# Tuning a helical minibinder against glucose 1-dehydrogenase

The target is a bacterial glucose 1-dehydrogenase: MSRVVLITGGARGIGRGIAEAFLRAGHRVMIADLADSGAWNYDLADRSNMDDAVAQLGNLGEIAAVPVDVTNSESCRHAVEKTRTQFGQLDVLVNNAGVVASGPISQFDEADWDRIFDVNVKGIYLMTQSALTLLSESNDAAVVNTASIAGKKGSAGLSAYCGSKFAAVGITQSLALEFAPMGIRVNALCPGIVGTAMWHDHLMAGQGEGQFRERMKTVIPLGRPQETSDMGDAAVYLATAQNVTGVALTVAGGMEMN

The starting design is an 82-residue minibinder: LSRYVRRLRDPDDMRRAIKAFRHNTYHLLMIISELYDQIEGAKGSGNEEAVRDLRRRIRKIERQLDEYDEMIKYLERRLREQ

Backbone model:
Amino acid sequence: MSRVVLITGGARGIGRGIAEAFLRAGHRVMIADLADSGAWNYDLADRSNMDDAVAQLGNLGEIAAVPVDVTNSESCRHAVEKTRTQFGQLDVLVNNAGVVASGPISQFDEADWDRIFDVNVKGIYLMTQSALTLLSESNDAAVVNTASIAGKKGSAGLSAYCGSKFAAVGITQSLALEFAPMGIRVNALCPGIVGTAMWHDHLMAGQGEGQFRERMKTVIPLGRPQETSDMGDAAVYLATAQNVTGVALTVAGGMEMN
Amino acid sequence: LSRYVRRLRDPDDMRRAIKAFRHNTYHLLMIISELYDQIEGAKGSGNEEAVRDLRRRIRKIERQLDEYDEMIKYLERRLREQ
Repeated sequence: MSRVVLITGGARGIGRGIAEAFLRAGHRVMIADLADSGAWNYDLADRSNMDDAVAQLGNLGEIAAVPVDVTNSESCRHAVEKTRTQFGQLDVLVNNAGVVASGPISQFDEADWDRIFDVNVKGIYLMTQSALTLLSESNDAAVVNTASIAGKKGSAGLSAYCGSKFAAVGITQSLALEFAPMGIRVNALCPGIVGTAMWHDHLMAGQGEGQFRERMKTVIPLGRPQETSDMGDAAVYLATAQNVTGVALTVAGGMEMN
Repeated sequence: LSRYVRRLRDPDDMRRAIKAFRHNTYHLLMIISELYDQIEGAKGSGNEEAVRDLRRRIRKIERQLDEYDEMIKYLERRLREQ
């Protein structure tokens, strides 16, 4: 059955891969991302990124785009209303918008800390609250929250980011129980290292491609980074599997098993 | 090379430290992957200041990765030497 999917942070990266996977599965997609003038230190998507995603993915199925600031409740309500007016319903919400920063706690910028929690945590709350009426009207509703393996085990220098991703997993569990009587399933997706070989070559600057590949074999049990399509496939599974709710599914090649 | 690492004497403590350092390396590589994705977006929108800022953040993390690599290599050598 064709469903309508709203994806925050859907213009690039994991979000675009999730959009592609839902289109290939026969669903209709609204991608939601920041518009041009909303960019700060961390918001690097704009209207041109959304236009590119719609153009590139439009031959796979029905896709549209809407600007959203997930930290602003009125903006979240507007994105949901635009989804309703465009497609007539909302069945799957993918809370994928996220930002990242790292550093020792002793020197961590408070503005970066606030931004991480506003986007990665409050954004889940505001988008889910805005979408709930339409999700409750669906015959087959689901929420998928993009967390991370950083939401399952902490790491030095990542306290704000890890905290925000642990919060995403905790919110997933709580909402899964709260929404179960309404037939709405809620799950988290926990990516590992996601990207292309060319981007990972930059991670190993000055060491070359061979050392990068060897490092991936050392740190990832399956010996390779994940791709955005791996996240897309997992998101479709979580949105479709009728007896899966409240879980945090790790797709990280064995880096994390919980 | 950290004073903490140089003061380790118990082989089991050394093995636990290596495991912790490798775990931190995994997460830092994940963060760098996210930052490179953000650079791709910033280049698409022509935001050169964002690209420069993201590259500075990546270089800071790369220095941390180098430090973990040094500490791991040192402890692995110590374990071979008993």

The binder's second helix lies across a largely hydrophobic site, running from target K153 and S155 past I149, L158 and V100 to W199 and R12. Its third helix reaches target R215. All structures here are predicted, and every binding verdict is computed from them rather than measured.

Each mutant is built on the template, meaning the best design so far. Mutated positions belong to the binder, and the partners they touch belong to the target.

## The S155 loop and the I149 patch

N24->Y replaces an asparagine that hydrogen-bonds to S155 and the backbone of A156. This mutation greatly weakens predicted binding. The mutant cannot be placed on the target with confidence, so there are no new contacts to read. Plausibly, tyrosine is too bulky for a spot that suits a short amide.

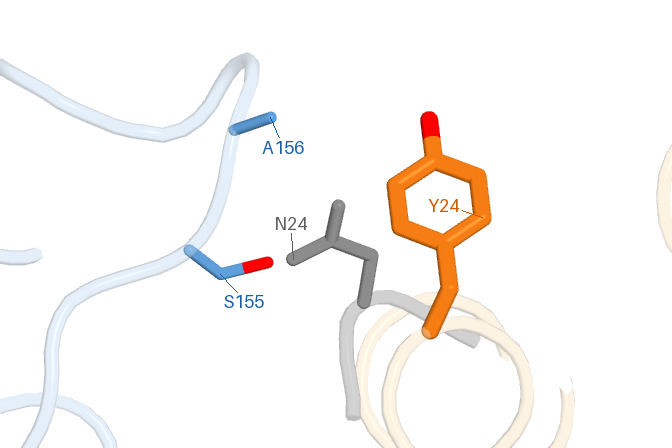
N24->Y beside target S155 and A156, with the old side chain gray, the new one orange and target residues blue. Here and below, any dashes link polar atoms that lie close in one sampled model; the description keeps to bonds found in a majority of the models.

H27->F changes a histidine nestled among I149, A150, S155 and L158. Its predicted affinity comes out ahead, and it becomes the template. F27 keeps those neighbors and adds K153, although binder N24 and S33 lose their hydrogen bonds to the target backbone. A nonpolar ring probably suits this mostly greasy pocket better than imidazole.

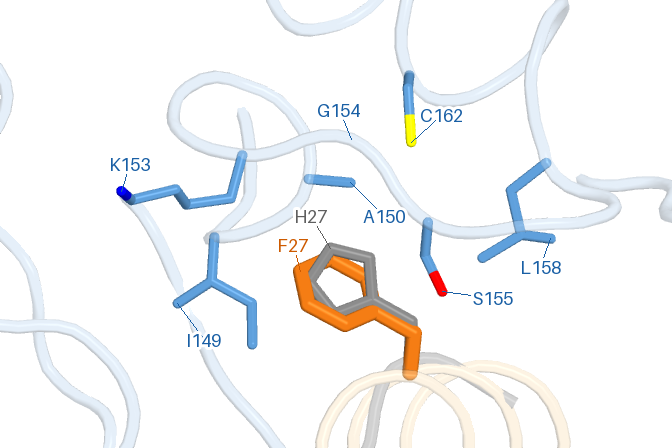
H27->F among target I149, A150, K153, S155 and L158.

M30->F alters a methionine resting on I149. Modelled binding drops, so M30 stays. The ring leans on Y161 instead, while binder E34 loses its hydrogen bond to that tyrosine and binder F27 loses touch with K153. A rigid ring here seems to crowd its neighbors.

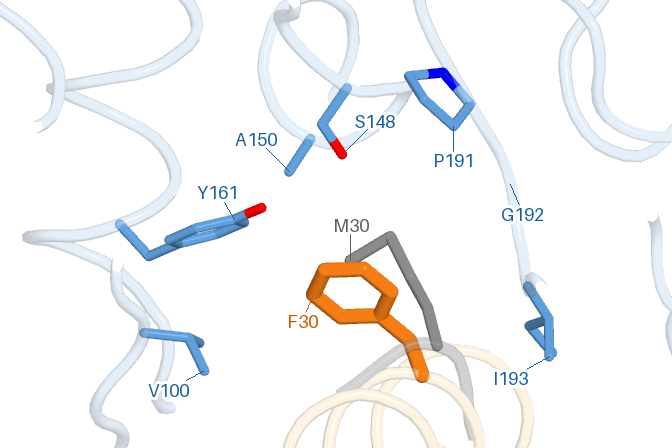
M30->F near target V100, Y161, G192 and I193.

## The edges at R12, V219, W199 and V100

G41->S adds a side chain where the binder backbone hydrogen-bonds to N49. The resulting binder is predicted to be about as tight as the template, which is kept. S41 touches R12, but binder D37 trades its R12 salt bridge for a hydrogen bond to T196, so gains and losses may cancel.

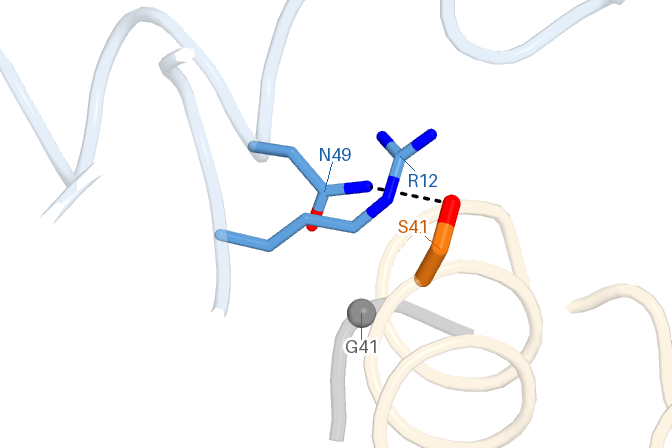
G41->S with target R12 and N49.

Y26->A + Y36->L removes two tyrosines. Y26 lies against V219 and M255, while Y36 contacts M198 and W199 and hydrogen-bonds to H202. Computed binding surpasses the template's, and both mutations are carried forward.

A26 still touches V219, and L36 keeps the tyrosine's neighbors without the hydrogen bond. Binder I32 now meets W199, and binder S33 hydrogen-bonds to W199 and the V194 backbone. Smaller side chains may let the helix settle closer, though neither mutation can be credited alone.

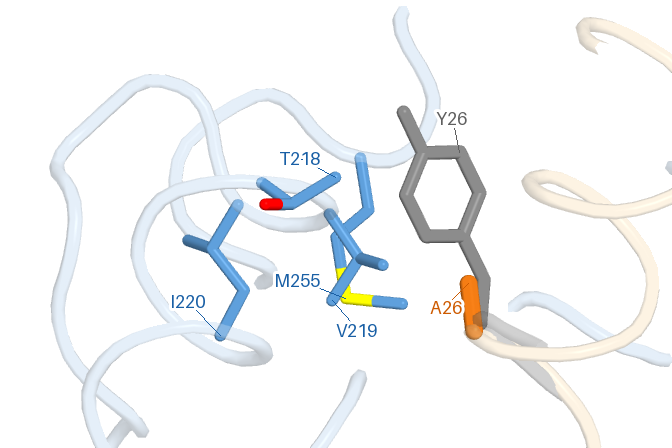
Y26->A beside target T218, V219 and M255.

L35->Y enlarges a leucine that sits on V100. Should it be adopted, the target is expected to be held about equally tightly, so L35 stays. The tyrosine keeps V100, reaches A101 and hydrogen-bonds to the S102 backbone. That bond may only repay the cost of displacing water.

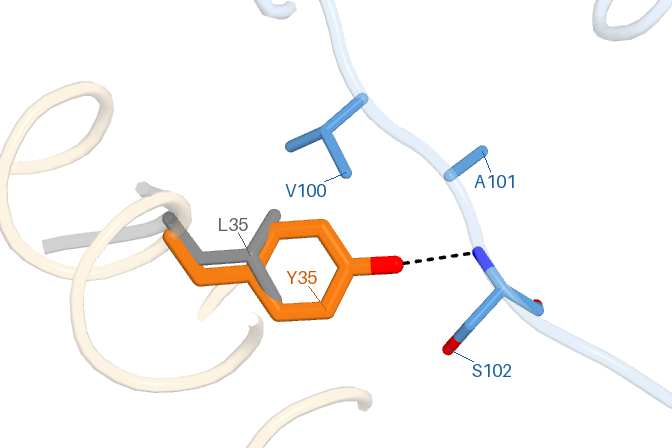
L35->Y with target V100, A101 and S102.

## The L158 pocket and the R215 helix

F27->W + L65->D + D69->E changes the pocket phenylalanine along with two third-helix residues. L65 leans on R215, and D69 pairs with R215 and hydrogen-bonds to Q211. The combination leaves predicted binding essentially as is, and is not kept. W27 gains M255 but loses K153, and both acids form salt bridges with R215. Binder L29 loses I193 and M216, perhaps offsetting the added charge pairing.

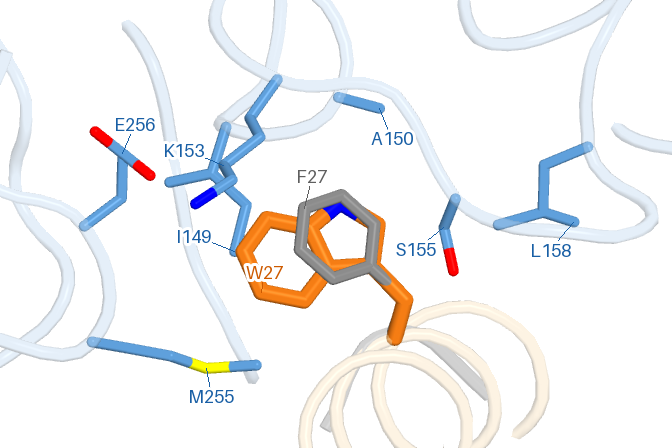
F27->W among target I149, K153, L158 and M255.

A26->Y + F27->H restores two starting residues, replacing the alanine on V219 and the phenylalanine in the L158 pocket. Predicted affinity comes out far behind the template's. Y26 regains M255 and hydrogen-bonds to the V219 backbone, while H27 lacks the I149 and K153 contacts. Poorer pocket filling fits the earlier result at position 27, but the tyrosine may contribute too.

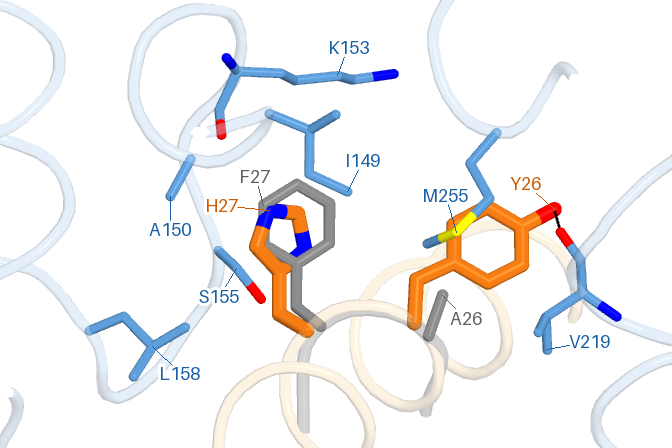
A26->Y + F27->H near target I149, S155, L158, V219 and M255.

A26->R + F27->T + D69->E changes the same V219 and pocket contacts, plus the aspartate facing Q211 and R215. Modelled binding drops sharply. R26 hydrogen-bonds to the M255 backbone, and E69 keeps the salt bridge. T27 hydrogen-bonds to S155 but leaves I149, A150 and K153, and binder N24 loses its own S155 bond. The new polar contacts probably cannot make up for an underfilled pocket.

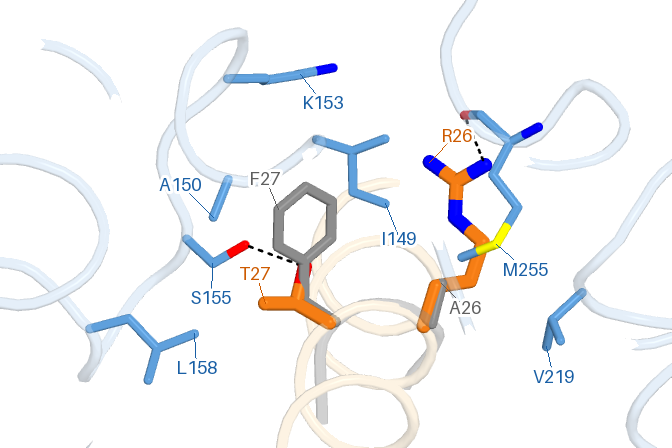
A26->R + F27->T near target I149, S155, L158, V219 and M255.

## The hydrophobic floor from V100 to I193

L29->I + I31->L + L36->I swaps three side chains for their isomers. L29 touches I193, W199, R215 and M216; I31 touches V100, L158 and Y161; and L36 touches M198, W199 and H202. The result is a looser predicted binder than the template.

I29 exchanges W199 for V219, L31 exchanges Y161 for S102, and I36 keeps its partners. Binder I32 loses W199, and binder S33 loses its hydrogen bonds. Branching evidently matters even at constant size, perhaps by changing how the helix seats.

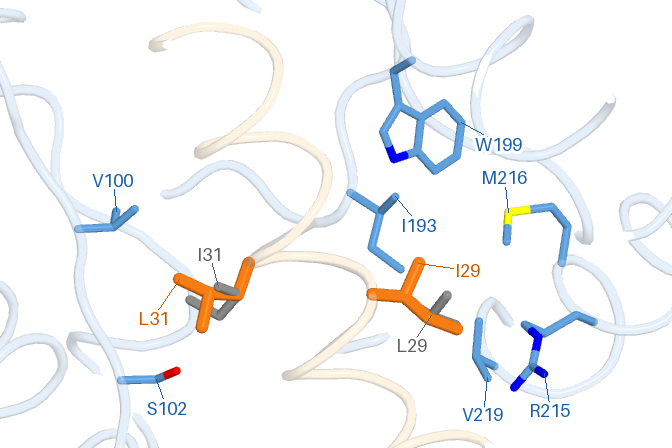
L29->I + I31->L with target V100, S102, I193, W199 and V219.

M30->I + I31->V + Q38->D alters the methionine on I149, the isoleucine on V100, L158 and Y161, and a glutamine against target L44. Predicted binding surpasses the template's, and this mutant takes its place. I30 reaches G192 and I193 as well as I149, V31 keeps V100 and L158, and D38 forms a salt bridge with R12. A snugger fit, the charge pair or both could explain the gain.

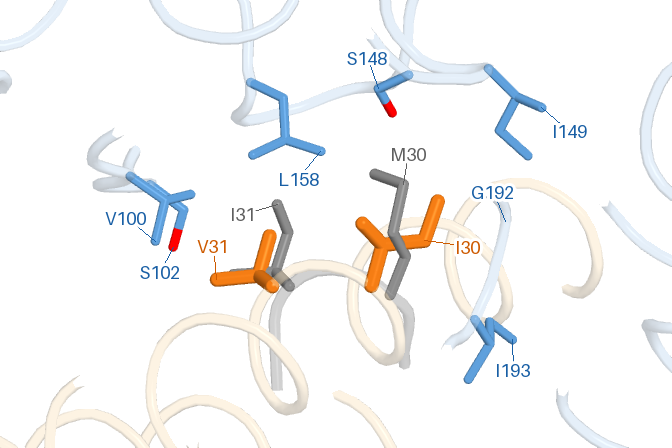
M30->I + I31->V among target V100, I149, L158, G192 and I193.

## Around K153 and S155

F27->W, now on its own, enlarges the ring that contacts I149, A150, K153, S155 and L158. With it, the target is expected to be held about as tightly, and F27 stays. Tryptophan keeps those partners and hydrogen-bonds to the K153 backbone, but binder T25 loses V219 and binder I30 loses I193. The pocket appears to accept a larger ring without rewarding it.

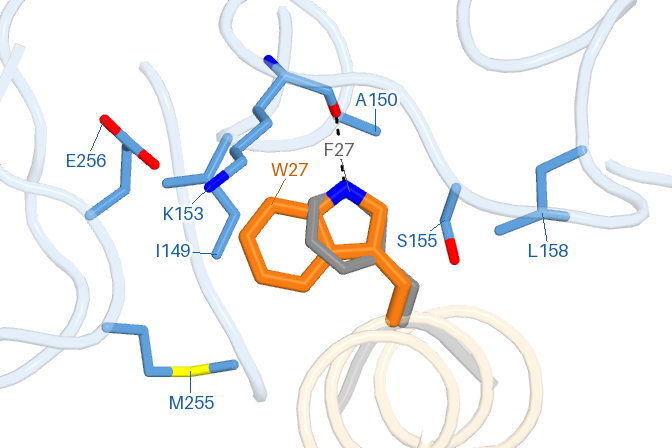
F27->W with target I149, A150, K153, S155 and L158.

N24->D + L29->R puts charges in place of the asparagine bonded to S155 and the leucine among I193, W199, R215 and M216. The pair greatly weakens predicted binding. The binder adopts a different pose, with D24 at target Y42, M198 and W199, and R29 at S102, G157 and L158. Burying a charge may make the original pose too costly, though either mutation could be responsible.

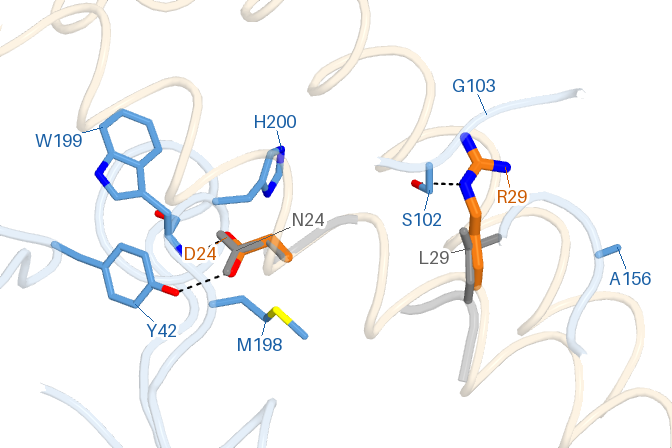
N24->D + L29->R with the old binder overlaid on the new pose, near target Y42, S102, M198 and W199.

## The M198 rim and the central floor

I39->M + D69->E changes an isoleucine on M198 and the aspartate bonded to Q211 and R215. Computed affinity comes out about even, and the template stands. E69 keeps both interactions, while M39 only grazes M198, and binder L29, I32 and S33 each lose an interaction with W199. The contacts do not explain why those losses cost so little.

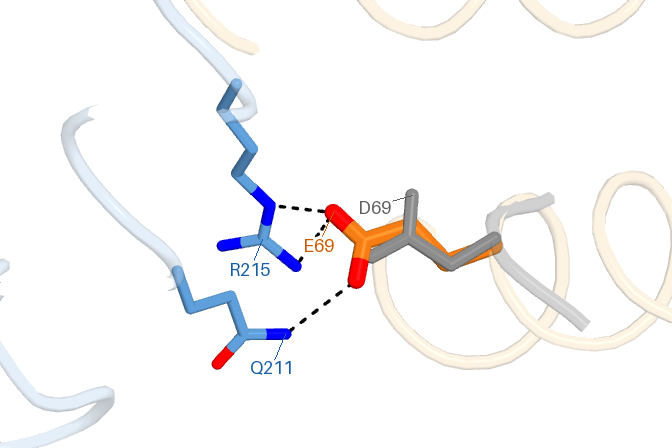
D69->E with target Q211 and R215.

L29->W + I30->F + L65->I replaces the leucine between I193, W199 and the R215 helix, the isoleucine on I149, G192 and I193, and the leucine on R215. Modelled binding drops. W29 gains F212 and F30 gains Y161, but both lose I193, and I65 hardly reaches R215. Phenylalanine at position 30 is a likely contributor, since it is also unfavorable alone.

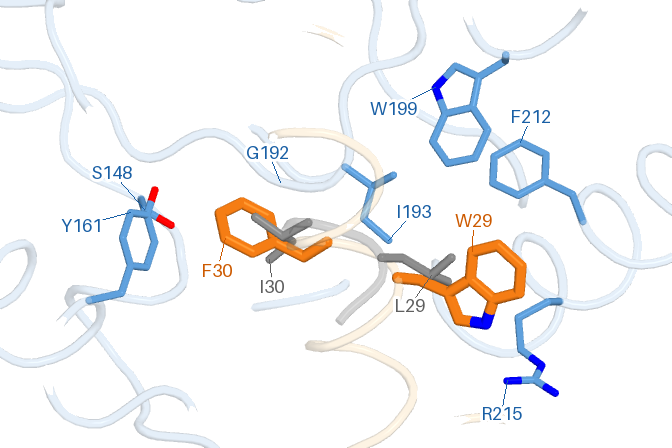
L29->W + I30->F among target Y161, I193, W199, F212 and R215.

I30->V + V31->Y shrinks the residue on I149, G192 and I193 and enlarges the one on V100 and L158. The resulting binder is predicted to be far looser than the template. V30 retains only I149. Y31 adds A101 and hydrogen bonds to S102, while binder N24 loses its S155 bond. The tyrosine may wedge the helix outward as the valine leaves a gap.

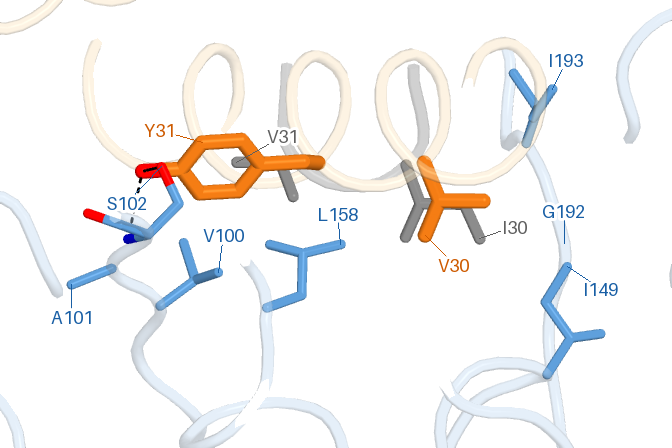
I30->V + V31->Y near target V100, S102, I149, L158 and I193.

## The whole interface

The best design carries Y26->A + H27->F + M30->I + I31->V + Y36->L + Q38->D. Its modelled interface is confident, and its predicted binding is far better than the starting design's.

Its sequence is: LSRYVRRLRDPDDMRRAIKAFRHNTAFLLIVISELLDDIEGAKGSGNEEAVRDLRRRIRKIERQLDEYDEMIKYLERRLREQ

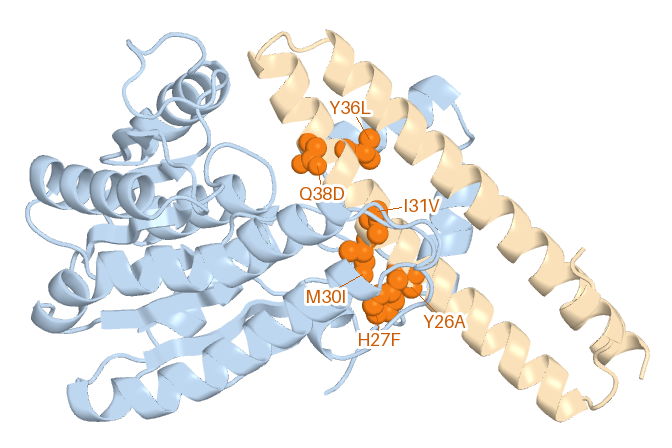
The whole final complex, with the target pale blue, the binder pale orange and side chains that differ from the start as orange spheres.

The predictions favor a second helix with one aromatic anchor and compact neighbors. Binder position 27 wants phenylalanine, or equally tryptophan, in the pocket between target I149 and L158. Around it, the favored set is binder A26, L29, I30, V31 and L36, although these preferences come mostly from combined mutations.

Polar binder residues frame that core in the best model: N24 bonds to target S155, S33 to V194 and W199, D38 to R12, and D66 and D69 to Q211 and R215. Glutamate appears acceptable at position 69.

The predictions argue against tyrosine at binder position 24, histidine at 27 and phenylalanine at 30. Combined mutants also cast suspicion on threonine at 27, bulky residues at 26, 29 and 31, and charges at 24 and 29. Extra hydrogen bonds alone bring no predicted gain here, so the fit of the hydrophobic core deserves attention first.